# Swap by swap: a minibinder for a Microvirga porin

The starting design is a 63-residue minibinder whose three helices lie against the strands and loops of a porin from Microvirga. All structures and binding outcomes here are computed, not measured.

Target sequence: MTKIGLIVGAGLAAWLLAGSEANAADCIVPPTYINGYLSEVEGEMTVKAGKGCGFGLNGIEGAIDEAVIVQKPKVGMAGVRGLTPYYVAKPGYQGPDEFSYAFIGTGRHGGPMRVVFKRKVTVVP

Starting binder sequence: QPGAKFYFDRAERADGTYDYDELRRLIRAYGRQRGETEEEIDEFFEALKRFLEEERARRLAAQ

Predicted starting complex, target first:
Amino acid sequence: MTKIGLIVGAGLAAWLLAGSEANAADCIVPPTYINGYLSEVEGEMTVKAGKGCGFGLNGIEGAIDEAVIVQKPKVGMAGVRGLTPYYVAKPGYQGPDEFSYAFIGTGRHGGPMRVVFKRKVTVVP
Amino acid sequence: QPGAKFYFDRAERADGTYDYDELRRLIRAYGRQRGETEEEIDEFFEALKRFLEEERARRLAAQ
């Protein structure tokens, strides 16, 4: 006994263009797994000299109350705009740098959140 | 919030534009503290200005 099932195709959802991240053009910041609401994560990144990167908090639901620079870079400049940490690489420099920033707030469970990112920077042309 | 908001928040106006004279003053003070030359400071300021303008444009486009 053979039945031809009519597959009711829902219309294909239009592809949502993910918002472009400037990091793909000027910065390469590989994804990093965050292991909890009170954690420190180390990661490498690459940035073109004289260009900048902004950073977000991915992989944990919650509310960010504050973003801060924990360790200032030796070569570049780091800062925070609102709740978004930024790094700008020194023009004309090639080589290593490092800095750290943190997101501070409230996790989805209602308790405290503090996630520190330690960045090992390679500045390229 | 010390050094972290030094370069961006202090120079940002309520309408989201930047006071680049204030930003230059802040960058110059920081660069001199690190022993940078005036030329290095000026180049850094121009790079930061460009970054802030590009970041603002991306932010507005995402609204």
């Amino acid at each position: 006994m053979t039945k031809i099932g009519l597959i009711v195709g829902a219309g294909l959802a239009a592809w949502l263009l993910a918002g472009s991240e400037a990091n793909a053009a000027d910065c390469i910041v590989p994804p990093t797994y965050i292991n909890g609401y009170l954690s420190e994560v180390e990661g490498e990144m690459t940035v073109k000299a004289g260009k900048g990167c902004g950073f977000g908090l991915n992989g944990i639901e919650g509310a960010i109350d504050e973003a801060v620079i924990v360790q200032k870079p030796k070569v570049g400049m780091a800062g925070v705009r609102g709740l978004t940490p930024y790094y700008v690489a020194k023009p004309g420099y090639q080589g290593p740098d490092e800095f750290s920033y943190a997101f501070i707030g409230t996790g989805r469970h209602g308790g405290p959140m503090r996630v520190v990112f330690k960045r090992k920077v390679t500045v390229v042309p | 919030q010390p050094g972290a908001k030094f370069y961006f928040d202090r120079a940002e106006r309520a309408d989201g534009t930047y006071d680049y004279d204030e930003l230059r003053r802040l960058i110059r003070a920081y660069g001199r503290q690190r022993g940078e030359t005036e030329e290095e400071i000026d180049e850094f300021f121009e790079a930061l200005k460009r970054f802030l303008e590009e970041e603002r444009a991306r932010r507005l486009a995402a609204q």

On binder helix 1, F8 rests against target G79 and Y86. Helix 2 covers target M77 with I27 and Y30. Helix 3 lays F44 and F51 on either side of target V88, while its E40 pairs with target K90. Each variant is made from the working design, the best so far, and is compared with it. Swaps always name binder residues.

## A4V, E12L and E36P

Problem: A4 in helix 1 and loop residue E36 only graze the target, while loop residue E12 forms a salt bridge with target R81. Do these swaps strengthen predicted binding?

Solution: No, predicted binding gets far weaker. The variant has no reliable placement on the target, so contacts cannot show which swap is responsible.

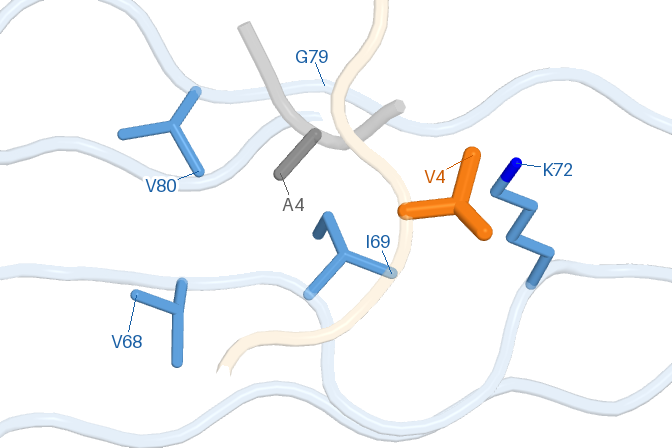
A4V laid onto the earlier pose, with the old side chain gray, the new one orange, and target residues including I69, G79 and V80 blue. Each close-up shows one of several predicted models, with close polar atoms joined by dashes; a bond that most other predictions lack is treated as absent in the text.

## R34L, F44D and L48F

Problem: R34 in helix 2 hydrogen-bonds to the backbone of target V75 and G76. In helix 3, F44 covers target G76, M77 and V88 through P91, and L48 skims target V88. Are these swaps worth making?

Solution: Probably not; binding is predicted to fall sharply. L34 loses the hydrogen bonds, D44 keeps target M77 and pairs with K90, and F48 meets target M77 and V88. The new contacts likely cannot repay the lost bonds and aromatic packing, though no swap is isolated.

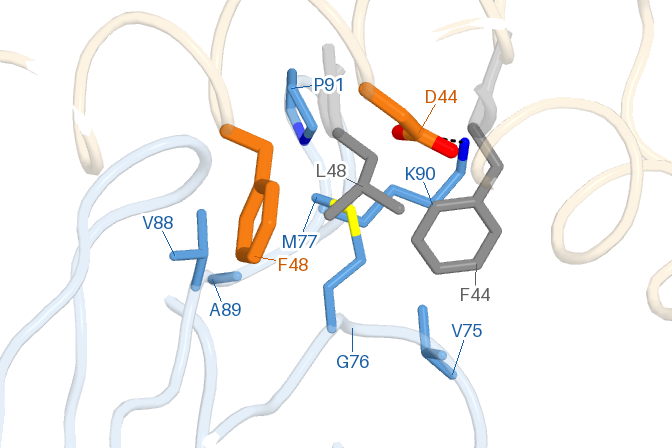
F44D and L48F beside target M77, V88 and K90.

## E43L, F44Q and F51H

Problem: Along helix 3, E43 touches target P91, F44 spans the patch from target M77 to P91, and F51 covers target G52, C53, Y86 and V88. Do these swaps reduce predicted binding?

Solution: Yes, greatly, and no dependable pose emerges. Making both phenylalanines more polar plausibly undermines the nonpolar interface, but E43L may contribute too.

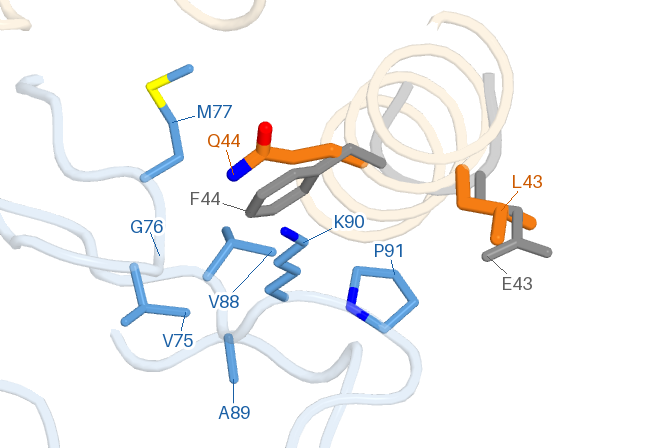
F44Q and E43L near target M77, K90 and P91.

## F8Q

Problem: F8 in helix 1 lies against target G79 and Y86. Does glutamine strengthen predicted binding?

Solution: No, modelled binding gets weaker. Q8 still touches target Y86 and adds a hydrogen bond to it, but leaves G79, and binder E55 loses its hold on that tyrosine. A flat ring probably covers the exposed backbone of a glycine better than a flexible amide does.

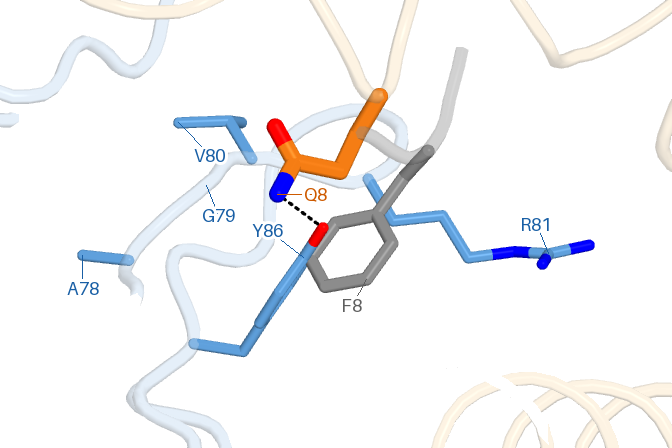
F8Q beside target G79 and Y86.

## E12Q

Problem: Loop residue E12 forms a salt bridge with target R81. Is a neutral glutamine worth trying?

Solution: Not for binding; little change is expected. Q12 only brushes target V80 through G82, and binder Y18 takes over from R59 in packing against target R81. The bridge seems dispensable, perhaps because water competes well for those charges.

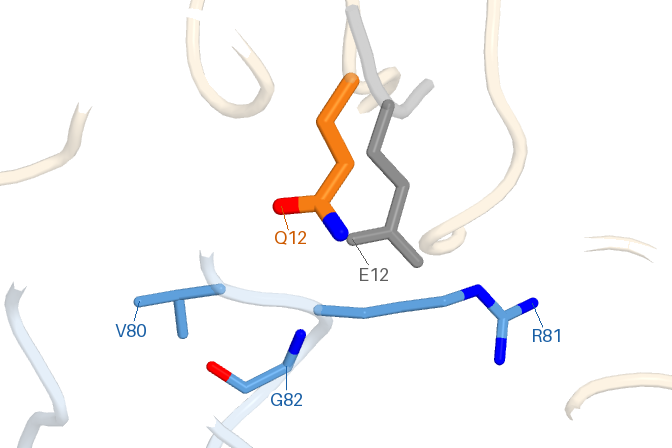
E12Q near target V80, R81 and G82, with the old binder laid onto the new pose.

## A4W

Problem: A4 in helix 1 scarcely reaches target I69, A78 and G79. Does tryptophan reduce predicted binding?

Solution: No, predicted binding holds. W4 lies against target I69 and K72 and makes a backbone hydrogen bond with I69. The added contacts do not explain the unchanged outcome, and the swap is not kept.

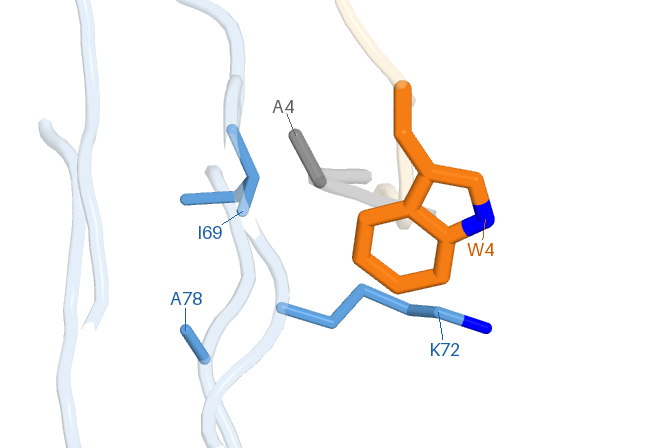
A4W near target I69, K72 and A78, with the old binder laid onto the new pose.

## K5E

Problem: K5 in helix 1 rests on target V80. Does reversing its charge strengthen predicted binding?

Solution: Yes, computed binding strengthens, and K5E enters the working design. E5 itself only grazes target I69, but the backbones of binder F6 and F8 now hydrogen-bond to that of target V80. The gain may come from this segment settling differently, and a negative charge may also suit a face bearing target K72 and R81.

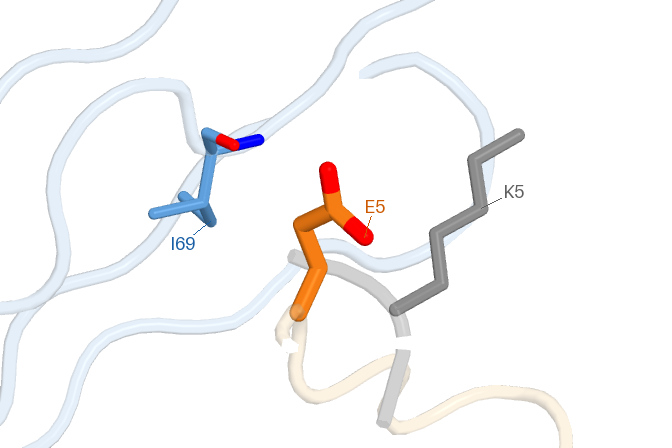
K5E near target I69, with the old binder laid onto the new pose.

## E36Q, F51Y and E55K

Problem: Loop residue E36 skims target V75 and K90. In helix 3, F51 covers target G52, C53, Y86 and V88, and E55 touches and hydrogen-bonds to target Y86. Is this combination worthwhile?

Solution: Probably not; a large fall in binding is predicted, with no trustworthy pose. The added hydroxyl might crowd the F51 site, or K55 might repel target R81, but these possibilities cannot be separated.

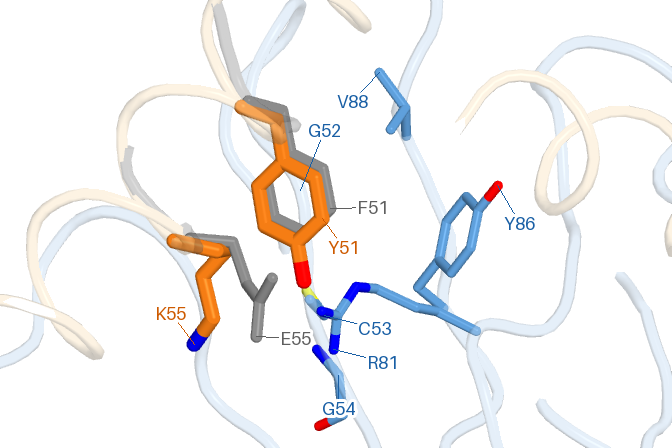
F51Y and E55K near target C53, R81, Y86 and V88.

## Y7A, Y30Q and R34L

Problem: Y7 in helix 1 touches target V80. In helix 2, Y30 leans on target K72 and M77, and R34 hydrogen-bonds to the target backbone from P73 to G76. Do these swaps reduce predicted binding?

Solution: Yes, severely, and the binder cannot be placed with confidence. Losing the rings and the arginine together probably removes too much support.

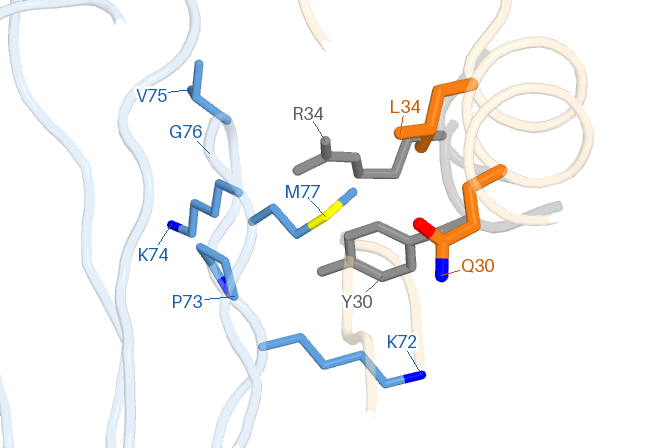
R34L and Y30Q beside target K72 through M77.

## F44Y

Problem: F44 in helix 3 sits among target G76, M77 and V88 through P91. Does adding a hydroxyl strengthen predicted binding?

Solution: No, it stays about the same, so F44 remains. Y44 preserves the packing and hydrogen-bonds to the backbone of target M77, V88 and K90, while binder F6 loses its bond to target V80. The ring appears to be what counts, and the new bonds may merely repay the cost of taking the hydroxyl out of water.

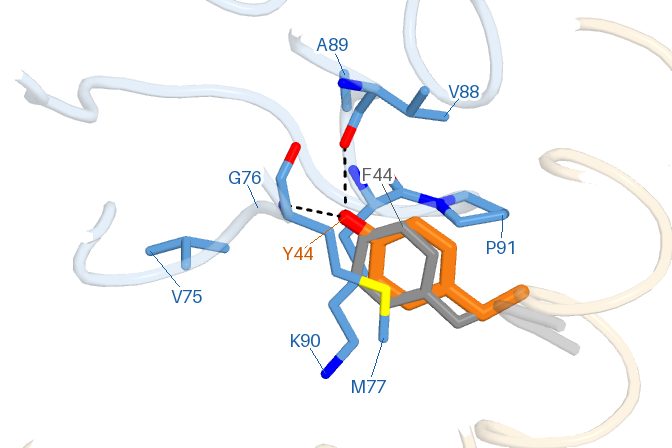
F44Y among target M77, V88, K90 and P91.

## E55P

Problem: E55 in helix 3 rests against target Y86 and hydrogen-bonds to it. Is proline worth trying?

Solution: Probably not; binding is predicted to fall. P55 makes no lasting contact, the pose shifts, and binder D9 loses its hydrogen bond to target G82. Proline lacks a backbone NH, so it may distort the helix as well as giving up the tyrosine contact.

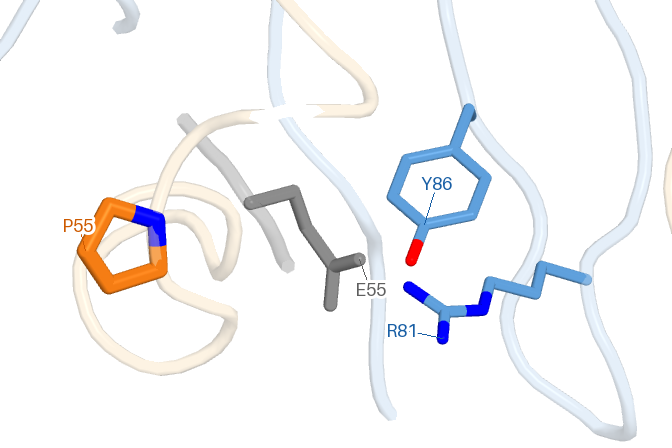
E55P near target R81 and Y86.

## R34A, E40N and E55F

Problem: R34 in helix 2 bonds to the backbone of target P73 through G76. In helix 3, E40 pairs with target K90, and E55 bonds to target Y86. Do these swaps reduce predicted binding?

Solution: Yes, by a wide margin, and no credible pose remains. Polar links are removed at separate sites, which likely explains the loss without showing which matters most.

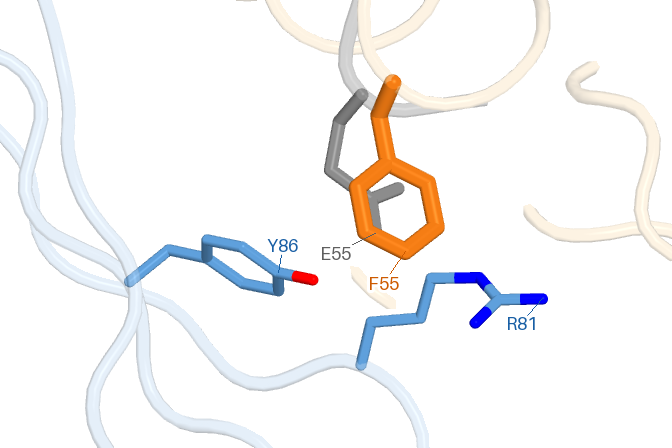
E55F near target R81 and Y86, with the variant laid onto the earlier pose.

## R59H

Problem: R59, late in helix 3, lies against target R81 despite their shared positive charge. Does histidine strengthen predicted binding?

Solution: No, binding is modelled as weaker. H59 has no stable contact, and hydrogen bonds disappear from binder D9 to target G82 and from binder E55 to target Y86. These losses may outweigh any relief from repulsion.

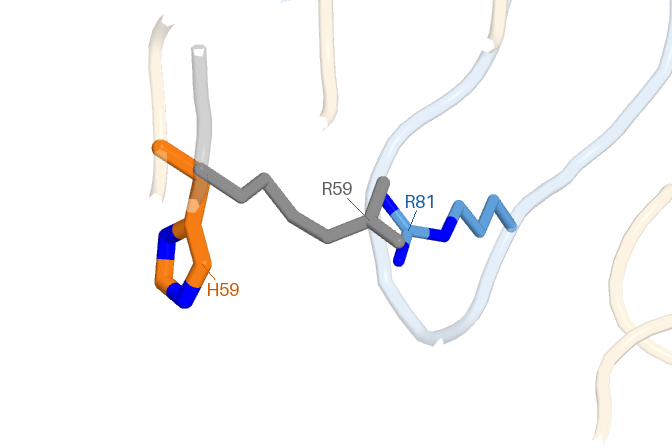
R59H near target R81.

## E40R

Problem: E40 in helix 3 lies along target K90 and forms a salt bridge with it. Is arginine worth a try?

Solution: Probably not; predicted binding drops steeply. R40 puts a positive charge beside that lysine, and binder R34 loses its bond to target G76. Binder E36 now pairs with target K90, but apparently cannot replace a bridge from position 40.

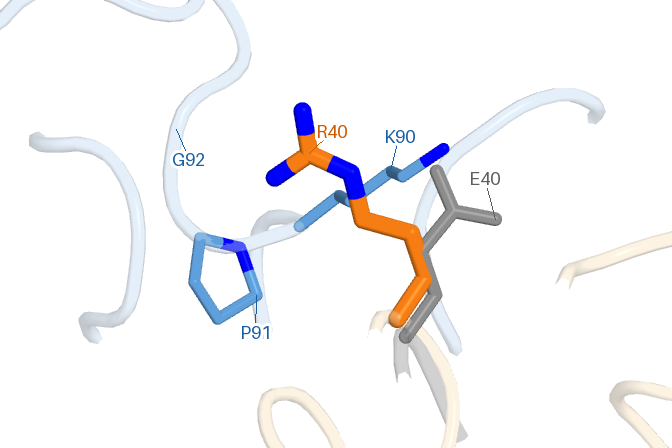
E40R beside target K90, P91 and G92.

## E5W, F44M and A47L

Problem: E5 in helix 1 brushes target I69. In helix 3, F44 fills the patch between target M77 and P91, and A47 sits against target G50 and P91. Do these swaps reduce predicted binding?

Solution: Yes, heavily. W5 reaches target K72 and L47 adds target V88, but M44 retains only target M77 and K90. The missing ring is a plausible cause, although bulk at 47 or the lost charge at 5 could also matter.

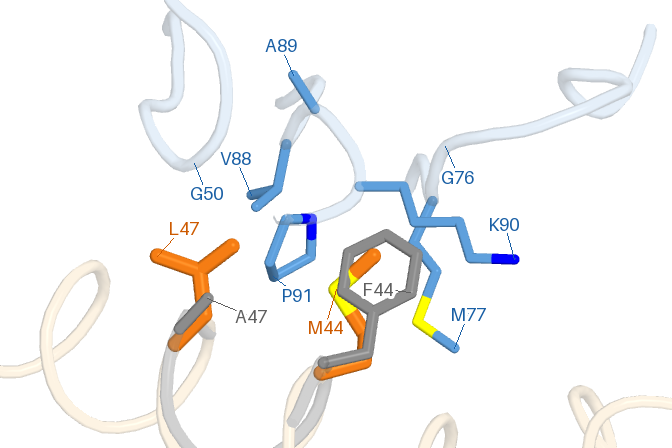
F44M and A47L near target G50, M77, V88 and P91.

## F8Y, Y30Q and R59I

Problem: F8 touches target G79 and Y86 and shares a backbone bond with V80. Binder Y30 meets target K72 and M77, and binder R59 meets target R81. Do these swaps, one per helix, strengthen predicted binding?

Solution: No, it remains about level. The pose shifts, with Y8 resting on target V80 while Q30 and I59 hardly make contact. Binder L48 gains target M77 and Y86, which may offset the losses.

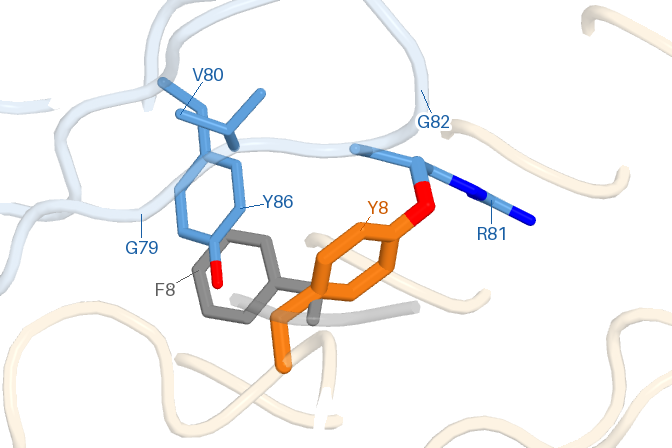
F8Y near target G79, V80 and Y86.

## E12A, E36D and L48I

Problem: In the binder's loops, E12 pairs with target R81, and E36 grazes target V75 and K90. L48 in helix 3 touches target V88. Are these swaps worth making?

Solution: Probably, yes. A gain in binding is predicted, and all three join K5E in the working design. A12 has no steady partner, D36 skims target M77, and I48 packs against target M77 and V88. Binder Y18, R34 and E43 gain packing on target R81, K74 and P91 respectively, while binder F44 releases target V88 and A89. Isoleucine may fit the nonpolar patch better, but the credit belongs to the set.

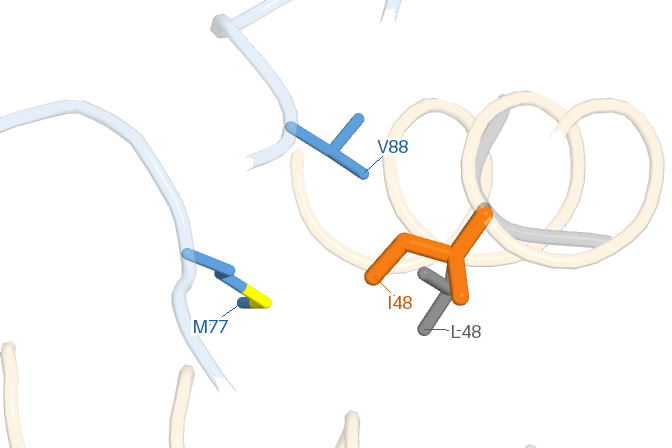
L48I beside target M77 and V88.

## A4Q, F6E and G31L

Problem: In helix 1, A4 now lacks a steady contact and F6 only skims target V80. G31 in helix 2 grazes target M77. Do these swaps reduce predicted binding?

Solution: No, it holds, and the working design is unchanged. Q4 brushes target K72, E6 approaches the like-charged target E66, and L31 finds no lasting partner. These side chains seem peripheral, though a new bridge from binder D36 to target K90 could mask a cost.

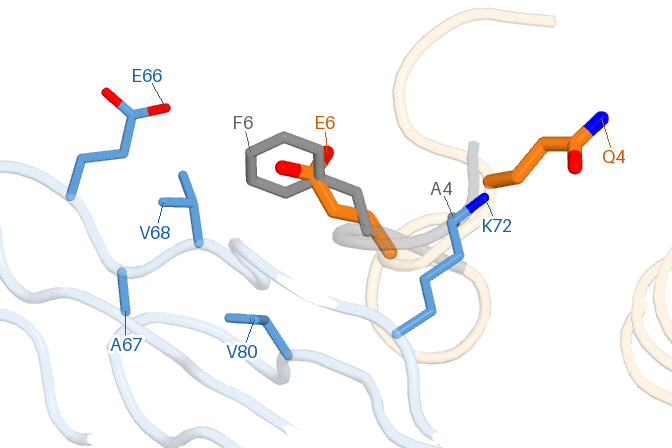
F6E and A4Q near target E66, K72 and V80.

## E40Y

Problem: E40 in helix 3 still packs against target K90 and pairs with its charge. Does tyrosine strengthen predicted binding?

Solution: No, computed binding gets much weaker. Y40 keeps the packing and hydrogen-bonds to the backbone of target V75, but the salt bridge is gone. Together with E40R, this suggests that the negative charge itself matters here.

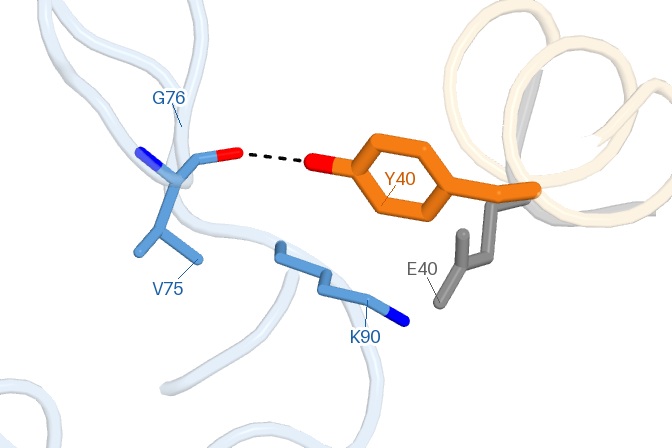
E40Y beside target V75, G76 and K90.

## The final design

The best design carries K5E, E12A, E36D and L48I. It is predicted to bind far better than the start, and its interface is modelled with confidence.

Final binder sequence: QPGAEFYFDRAARADGTYDYDELRRLIRAYGRQRGDTEEEIDEFFEAIKRFLEEERARRLAAQ

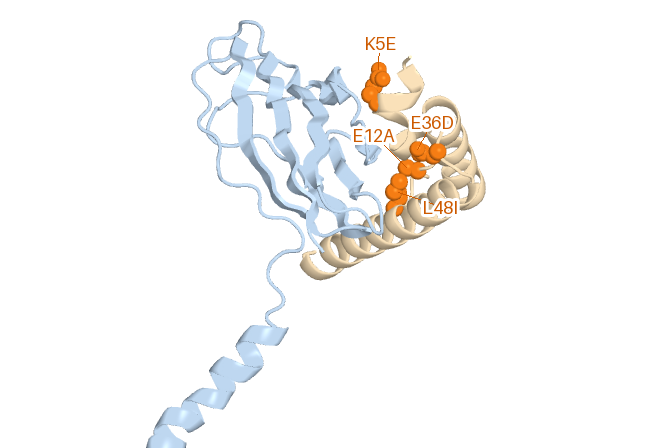
The final complex, with the target pale blue, the binder pale orange and the side chains that differ from the start as orange spheres.

## What this target wants from a binder

The predictions favor nonpolar cover over target M77, Y86 and V88 and the neighboring glycines. On the binder, that means an aromatic ring at 44, where phenylalanine and tyrosine both serve, and probably another at 8. I27 and I48 add aliphatic packing. F51 looks worth keeping, although it is only ever changed alongside other residues.

Around this core, the clearest preference is for binder glutamate at 40, facing target K90. The predictions also favor binder E55 against target Y86, glutamate over lysine at 5, and arginine over histidine at 59. Binder R34 appears useful for holding the backbone of target P73 through G76, on the evidence of combined swaps. Binder positions 4 and 12 are more forgiving.

The predictions argue against a positive or aromatic residue at 40, proline at 55, glutamine at 8, and combinations that remove the ring at 44. Extra contacts alone, as with A4W and F44Y, bring no expected gain in binding.